An arginine, with its long and positively charged side chain, stands out on a face built mostly of β-strands in the target, an IrrE N-terminal-like domain-containing protein from Clostridium. The binder is a miniprotein of 69 residues. Nothing here has been measured: every structure and outcome comes from a prediction.

Target sequence: MTRYEKLLIEAEKEGIEILEINLGTNKKCGKCIDNTIIINNNLSNVEKHEILAEELGHYKTSIGNIIDQSKIKNRKQEFKARRKGYKFILEPLDLIYAFKFGCNNINEMADFFEITLRELLNIIEDFRKQYGIGKKFGKYYIRFEPNLGFSEIFDNEYIY

Starting binder: MRDFELVSEREIDGVRIRIYRNPDGLVLIVVDDGRRILAVVYPFAEESLERLREDALDFYRFVLEEERR

That arginine is R143; all residues numbered above 69 belong to the target. The binder's fourth strand pairs with target F150, E152 and F154, while its helix lies across Y141 and R143. Each round makes replacements in the reference, the best design so far, and is judged against it.

What does I37P/A39L do in the binder's pairing strand?

Result: It comes out behind in the prediction. Both positions keep their backbone hydrogen bonds and now touch target F154, but P37 gives up the isoleucine's contacts with N156 and I159. Binder D32 and R35 also lose their bonds to N156. Proline often fits strands poorly and may disturb this end, though its effect cannot be separated from the leucine's.

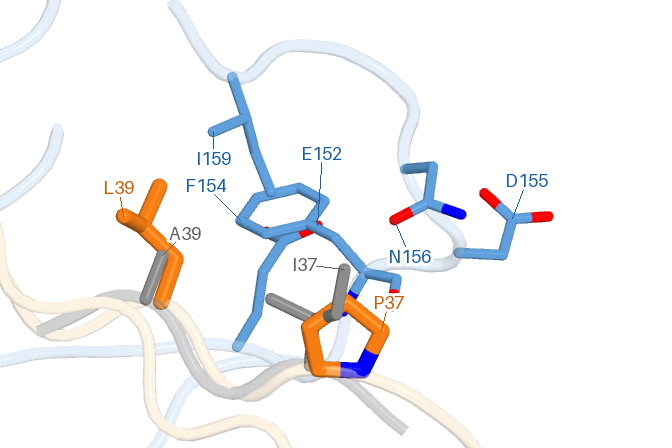
I37P/A39L near target E152, F154 and N156, with old side chains gray, new ones orange and target residues blue. Only one of the repeated predictions is pictured each time, with dashes for its possible hydrogen bonds; the text follows the consensus of the predictions, so the two can differ.

How does R36K/V40Q, on the same strand, fare?

Result: The calculation favors it, and it becomes the reference. K36 stays against target I153 and adds a salt bridge to D155, which the arginine did not make. Q40 only grazes S151, where valine rested, while neighboring binder Y42 gains a hydrogen bond to R143. The new polar contacts plausibly outweigh binder R2's lost hold on F99.

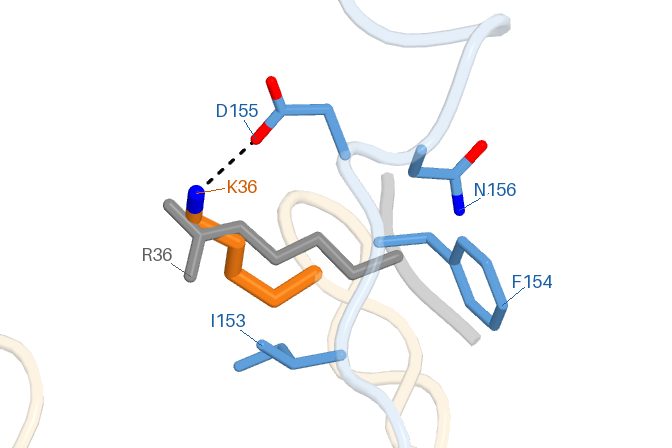
R36K beside target I153 and D155.

What happens with Q40K/F44Y/E66L, spread over strand, loop and helix?

Result: The set is strongly disfavored by the calculation, which cannot place the binder with confidence. In the reference, F44 touches target I106 and L148, E66 lies against Y141, and Q40 is close to R143. A lysine there might repel the arginine, but any of the three replacements could be responsible.

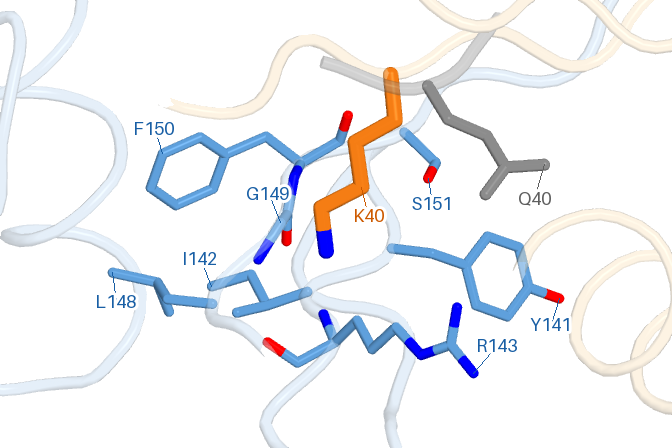
Q40K, laid onto the earlier design's pose, near target R143, F150 and S151.

What is the effect of V63F in the helix?

Result: This replacement alone is predicted to be very harmful. V63 sits against target Y141, and with phenylalanine no reliable arrangement of the complex emerges. The likely reading is that the space between helix and target takes a compact side chain but not a bulky ring.

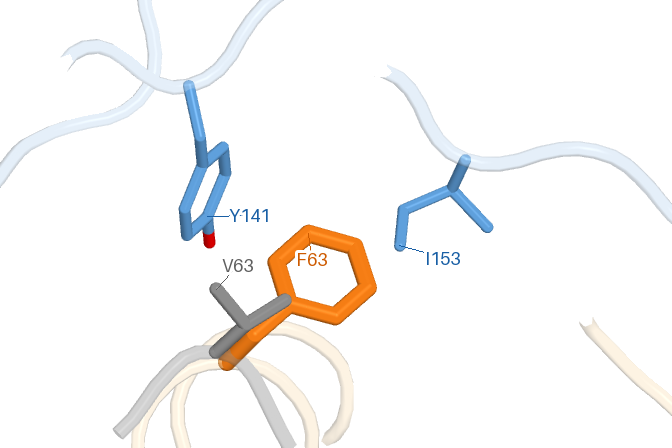
V63F with target Y141 and I153.

Where does R35G/A56D, in a loop and the helix, leave the design?

Result: It comes out far behind in the prediction. G35 keeps the backbone bond to target N156, and D56 forms a salt bridge with R143, which alanine hardly reached. Binder E47 loses its bond to N147, and F59 its contact with G134. Glycine may loosen the loop, or aspartate may be costly to bury beside the helix.

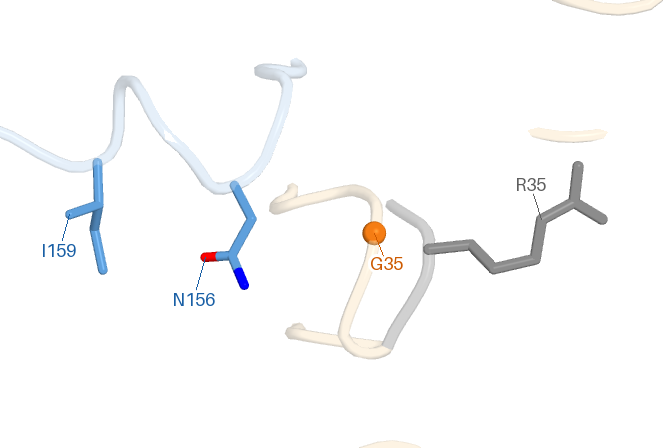
R35G near target N156 and I159.

What about A45G/F62M, in the loop after the pairing strand and in the helix?

Result: The pair is disfavored by the calculation. A45 only brushed target N147, and glycine makes no lasting contact. F62 covered I133 and G134, whereas methionine reaches only G134. A smaller nonpolar contact and a more flexible loop are both possible costs.

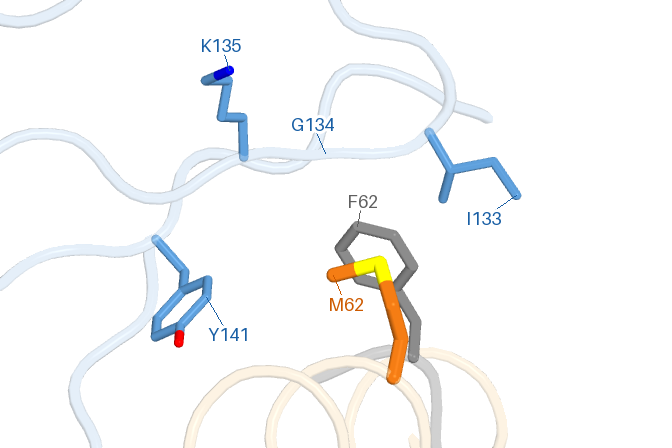
F62M near target I133 and G134.

How does the prediction treat F44N/D55S, also in that loop and the helix?

Result: This pair comes out ahead and is carried forward as the reference. N44 stays by target I106 but leaves L148, which binder P43 now touches along with N105. S55 keeps the backbone bond to R143 and adds a side-chain hydrogen bond, while losing aspartate's contact with P146. The smaller residues may let this region settle closer; neither is tested alone.

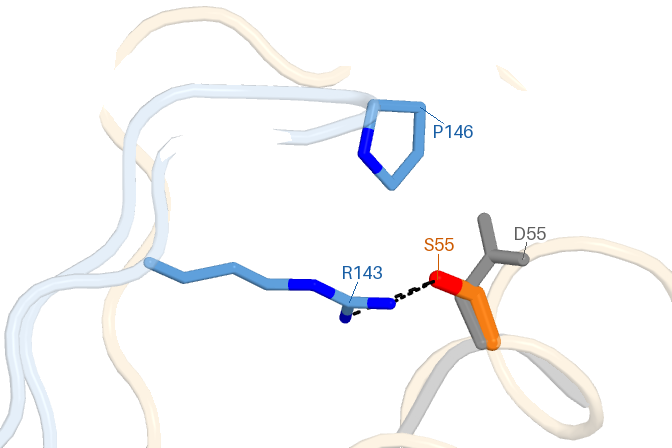
D55S with target R143 and P146.

What does P43L do at the end of the pairing strand?

Result: It is predicted to be helpful, and the reference now includes it. Proline touched target N105, L148 and F150. Leucine reaches F99, N104 and M109 as well as N105 and F150, and forms a backbone hydrogen bond with L148. It probably fills a largely nonpolar pocket while extending the strand pairing, since it has the backbone NH that proline lacks.

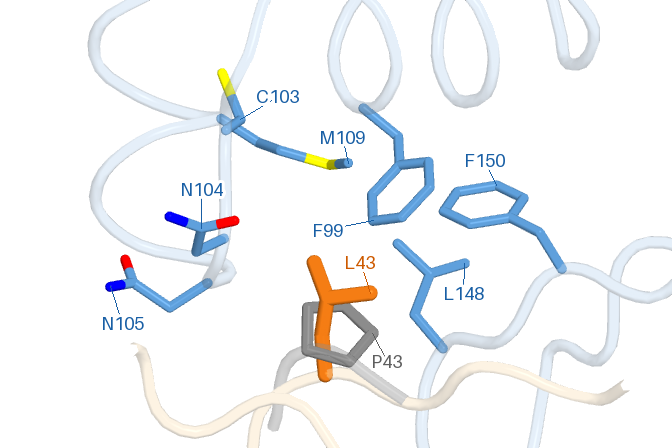
P43L among target F99, N104, N105, M109, L148 and F150.

How does A39E/A45P, in the strand and the following loop, compare?

Result: It comes out level in the prediction, so the reference stays. E39 keeps the backbone pairing with target E152 and adds contact with F154, while P45, like alanine, scarcely meets N147. Binder L43 loses its backbone bond to L148, so gains and losses may cancel.

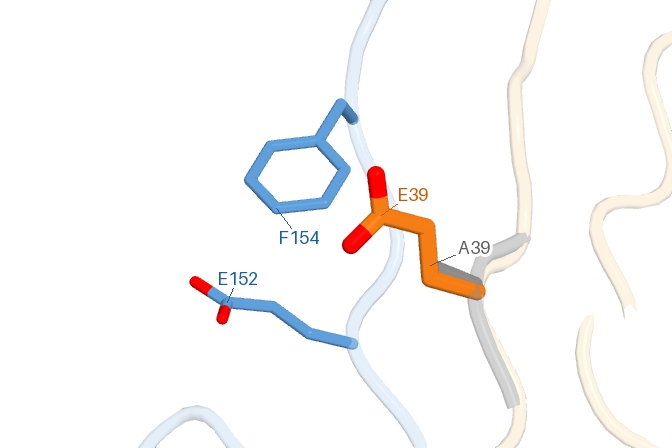
A39E beside target E152 and F154.

What follows from R35K/L38E/V41F, along the strand and the loop before it?

Result: The set is predicted to be harmless but no improvement, and is not kept. K35 preserves the backbone bond to target N156. E38 lies against S151 and I153, as leucine did, and adds a hydrogen bond to S151. F41 retains the F99 contact and the backbone pairing with F150, but loses valine's side-chain contact with F150.

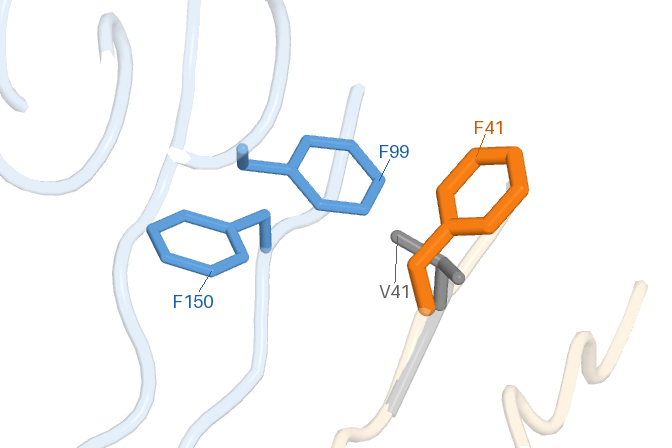
V41F with target F99 and F150.

What does the calculation make of D24L/L43I, in a loop and at the strand's end?

Result: It disfavors the pair. L24 touches target N104 just as aspartate did. I43 keeps the backbone bond to L148 and the contacts with N105, M109 and F150, but no longer reaches F99 or N104. Isoleucine branches closer to the backbone and may fill the pocket less well, although D24L could share the cost.

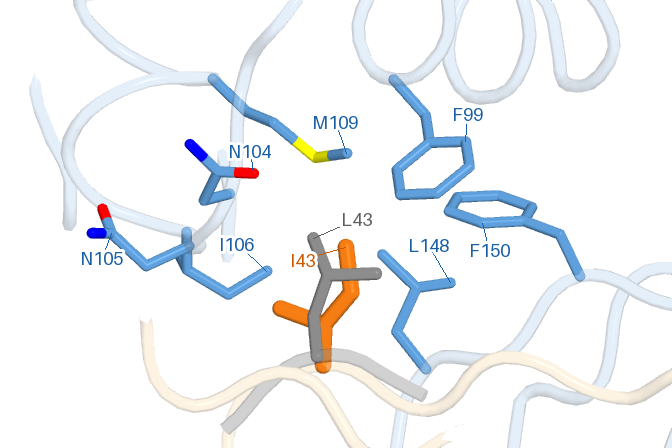
L43I with target F99, N104, M109 and F150.

What comes of L26A/I37V/L38I, in the third and fourth strands?

Result: The design falls far behind in the prediction. A26 loses leucine's contact with target F99 and only skims N104. V37 keeps the contacts isoleucine made, while I38 holds I153 but leaves S151. Binder Q40 and V41 also lose side-chain contacts with S151 and F150, suggesting a looser fit along the strand.

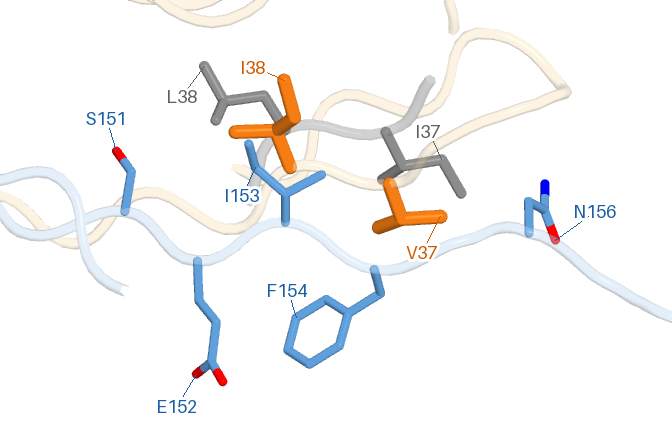
I37V/L38I along target S151, I153, F154 and N156.

How does Q40H/A56D, in strand and helix, turn out?

Result: It is predicted to be very harmful. H40 extends glutamine's contact with target S151 to G149 and F150, hydrogen bonding to S151 and the F150 backbone, and D56 again bridges to R143. Yet binder F59 and F62 lose I133, and F62 also loses G134. Both rounds containing A56D do badly, hinting that aspartate shifts the helix, though it is never tried alone.

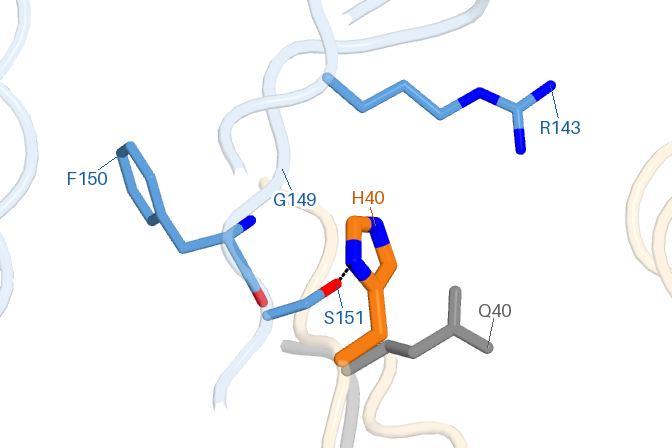
Q40H near target R143, G149, F150 and S151.

What happens with D32S/L43A, in the third and fourth strands?

Result: The calculation strongly disfavors it and finds no dependable binding arrangement. D32 had hydrogen bonded to target N156, and L43 had occupied the pocket by F99, M109 and F150. Alanine would leave much of that pocket empty, a plausible cause, but the other end of the interface changes too.

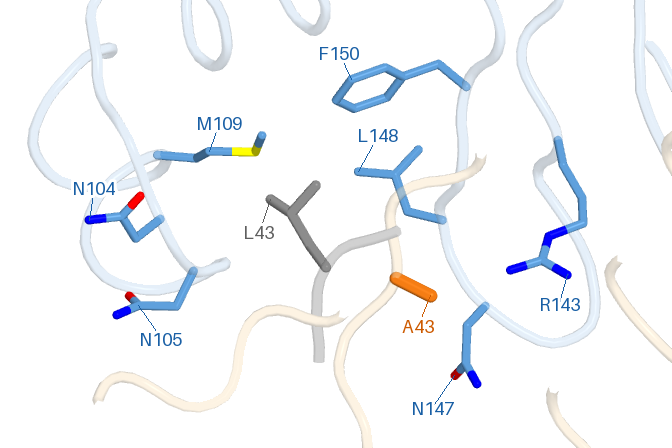
L43A near target N105, M109, L148 and F150.

Where does K36Y/A45V, at either end of the pairing strand, stand?

Result: The calculation neither favors nor disfavors it, and the reference is unchanged. Y36 lies against target I153 and D155 without lysine's salt bridge, and V45 remains at the fringe of N147. The salt bridge therefore seems replaceable, perhaps by the ring's broader contact.

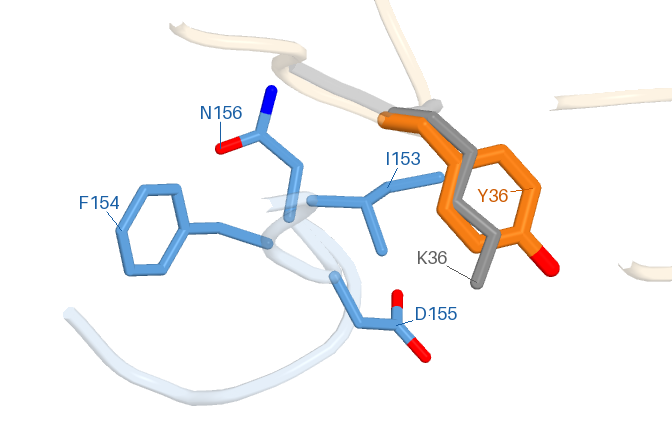
K36Y beside target I153 and D155.

What is the effect of L26K/I37V/Q40I, in the third and fourth strands?

Result: It comes out well behind in the prediction, by a large margin. K26 keeps target N104 but loses F99, while V37 and I40 retain their predecessors' contacts. Binder Y42 loses its hydrogen bond to R143. This round and the one with L26A share both I37V and the loss of F99 contact at position 26, so either may matter.

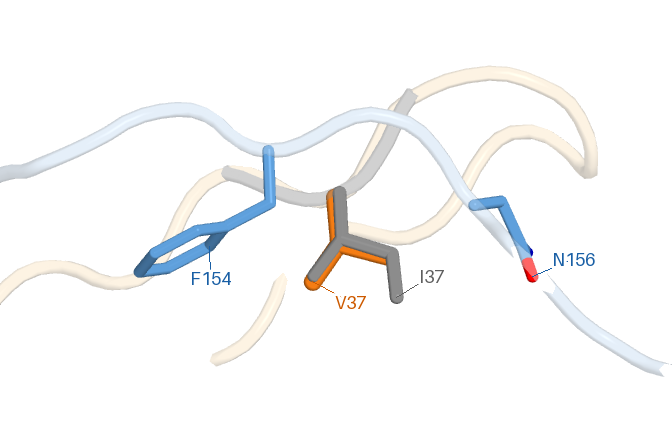
I37V next to target F154 and N156.

How does L38E/A39E/F59W, in strand and helix, fare?

Result: The set is favored by the calculation and becomes the reference. E38 adds a hydrogen bond to target S151, and E39 adds contact with F154. W59 keeps phenylalanine's contacts with I133, G134, Y141 and R143, reaches I142, and hydrogen bonds to S151. Each glutamate appeared earlier in a neutral round, which points to the larger ring and its NH donor, without excluding a joint effect.

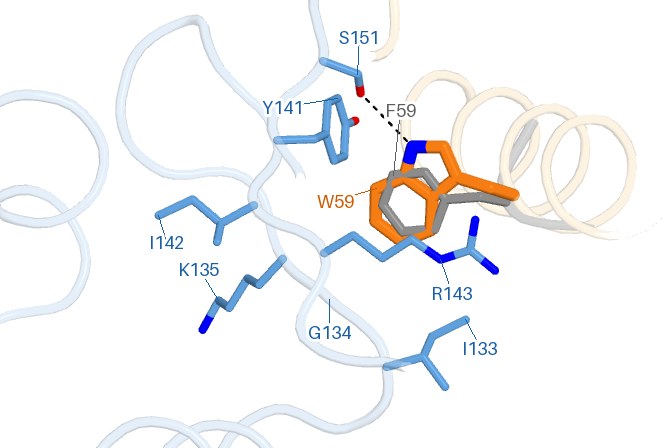
F59W among target I133, G134, Y141, I142, R143 and S151.

What does S55E do in the helix?

Result: It is predicted to be harmless, with no gain, so serine stays. Glutamate keeps the backbone bond to target R143 and trades serine's side-chain hydrogen bond for contact with P146. No salt bridge appears, so placing an acid near this arginine does not guarantee a charge pair.

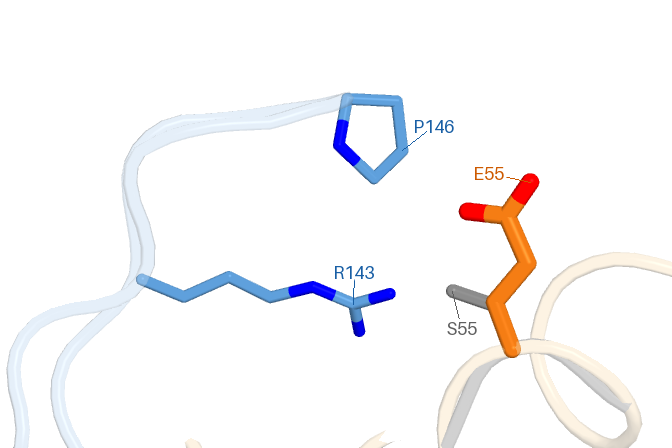
S55E with target R143 and P146.

And what of L26Y/E38L, in the third and fourth strands?

Result: The pair comes out behind in the prediction. Y26 keeps leucine's contacts with target F99 and N104 and adds hydrogen bonds to the backbone of C103, N104 and N105. L38 retains I153 but loses S151 entirely, and binder Q40 and V41 lose side-chain contacts with S151 and F150. The loss around S151, or crowding by tyrosine, may outweigh the new bonds.

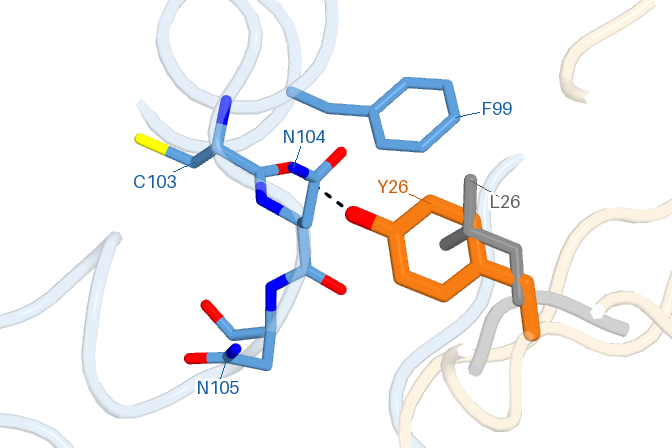
L26Y near target F99, C103, N104 and N105.

The best design overall carries R36K/L38E/A39E/V40Q/P43L/F44N/D55S/F59W. It comes out far ahead of the start in the prediction, with a confidently modelled interface.

Final binder: MRDFELVSEREIDGVRIRIYRNPDGLVLIVVDDGRKIEEQVYLNAEESLERLRESALDWYRFVLEEERR

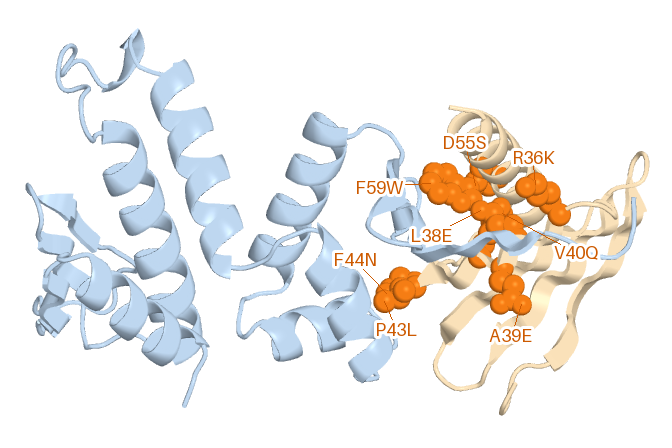
The whole final complex, with the target pale blue, the binder pale orange and side chains that differ from the start as orange spheres.

What does this target want from a binder? The predictions favor a strand whose backbone pairs with target F154, E152, F150 and L148, through binder positions 37, 39, 41 and 43. Leucine at 43, in the pocket by F99, M109 and F150, is the most clearly supported choice. The best design also keeps leucine at 26 against F99 and isoleucine at 37, with glutamate at 38 and glutamine at 40 facing S151. Positions 36, 39 and 45 appear more forgiving.

On the helix, the predictions favor a large aromatic residue at 59, with tryptophan spanning I133 to R143 and bonding to S151, phenylalanine at 62 over I133 and G134, and compact valine at 63 against Y141. Serine and glutamate serve about equally at 55, where the backbone holds R143.

The clearest thing to avoid is a bulky ring at 63. Aspartate at 56, proline or valine at 37, alanine or isoleucine at 43, and alanine or lysine at 26 are also suspect, though each is tested only alongside other replacements. Added salt bridges and hydrogen bonds do not by themselves improve the predicted binding, particularly when nonpolar contacts are lost elsewhere.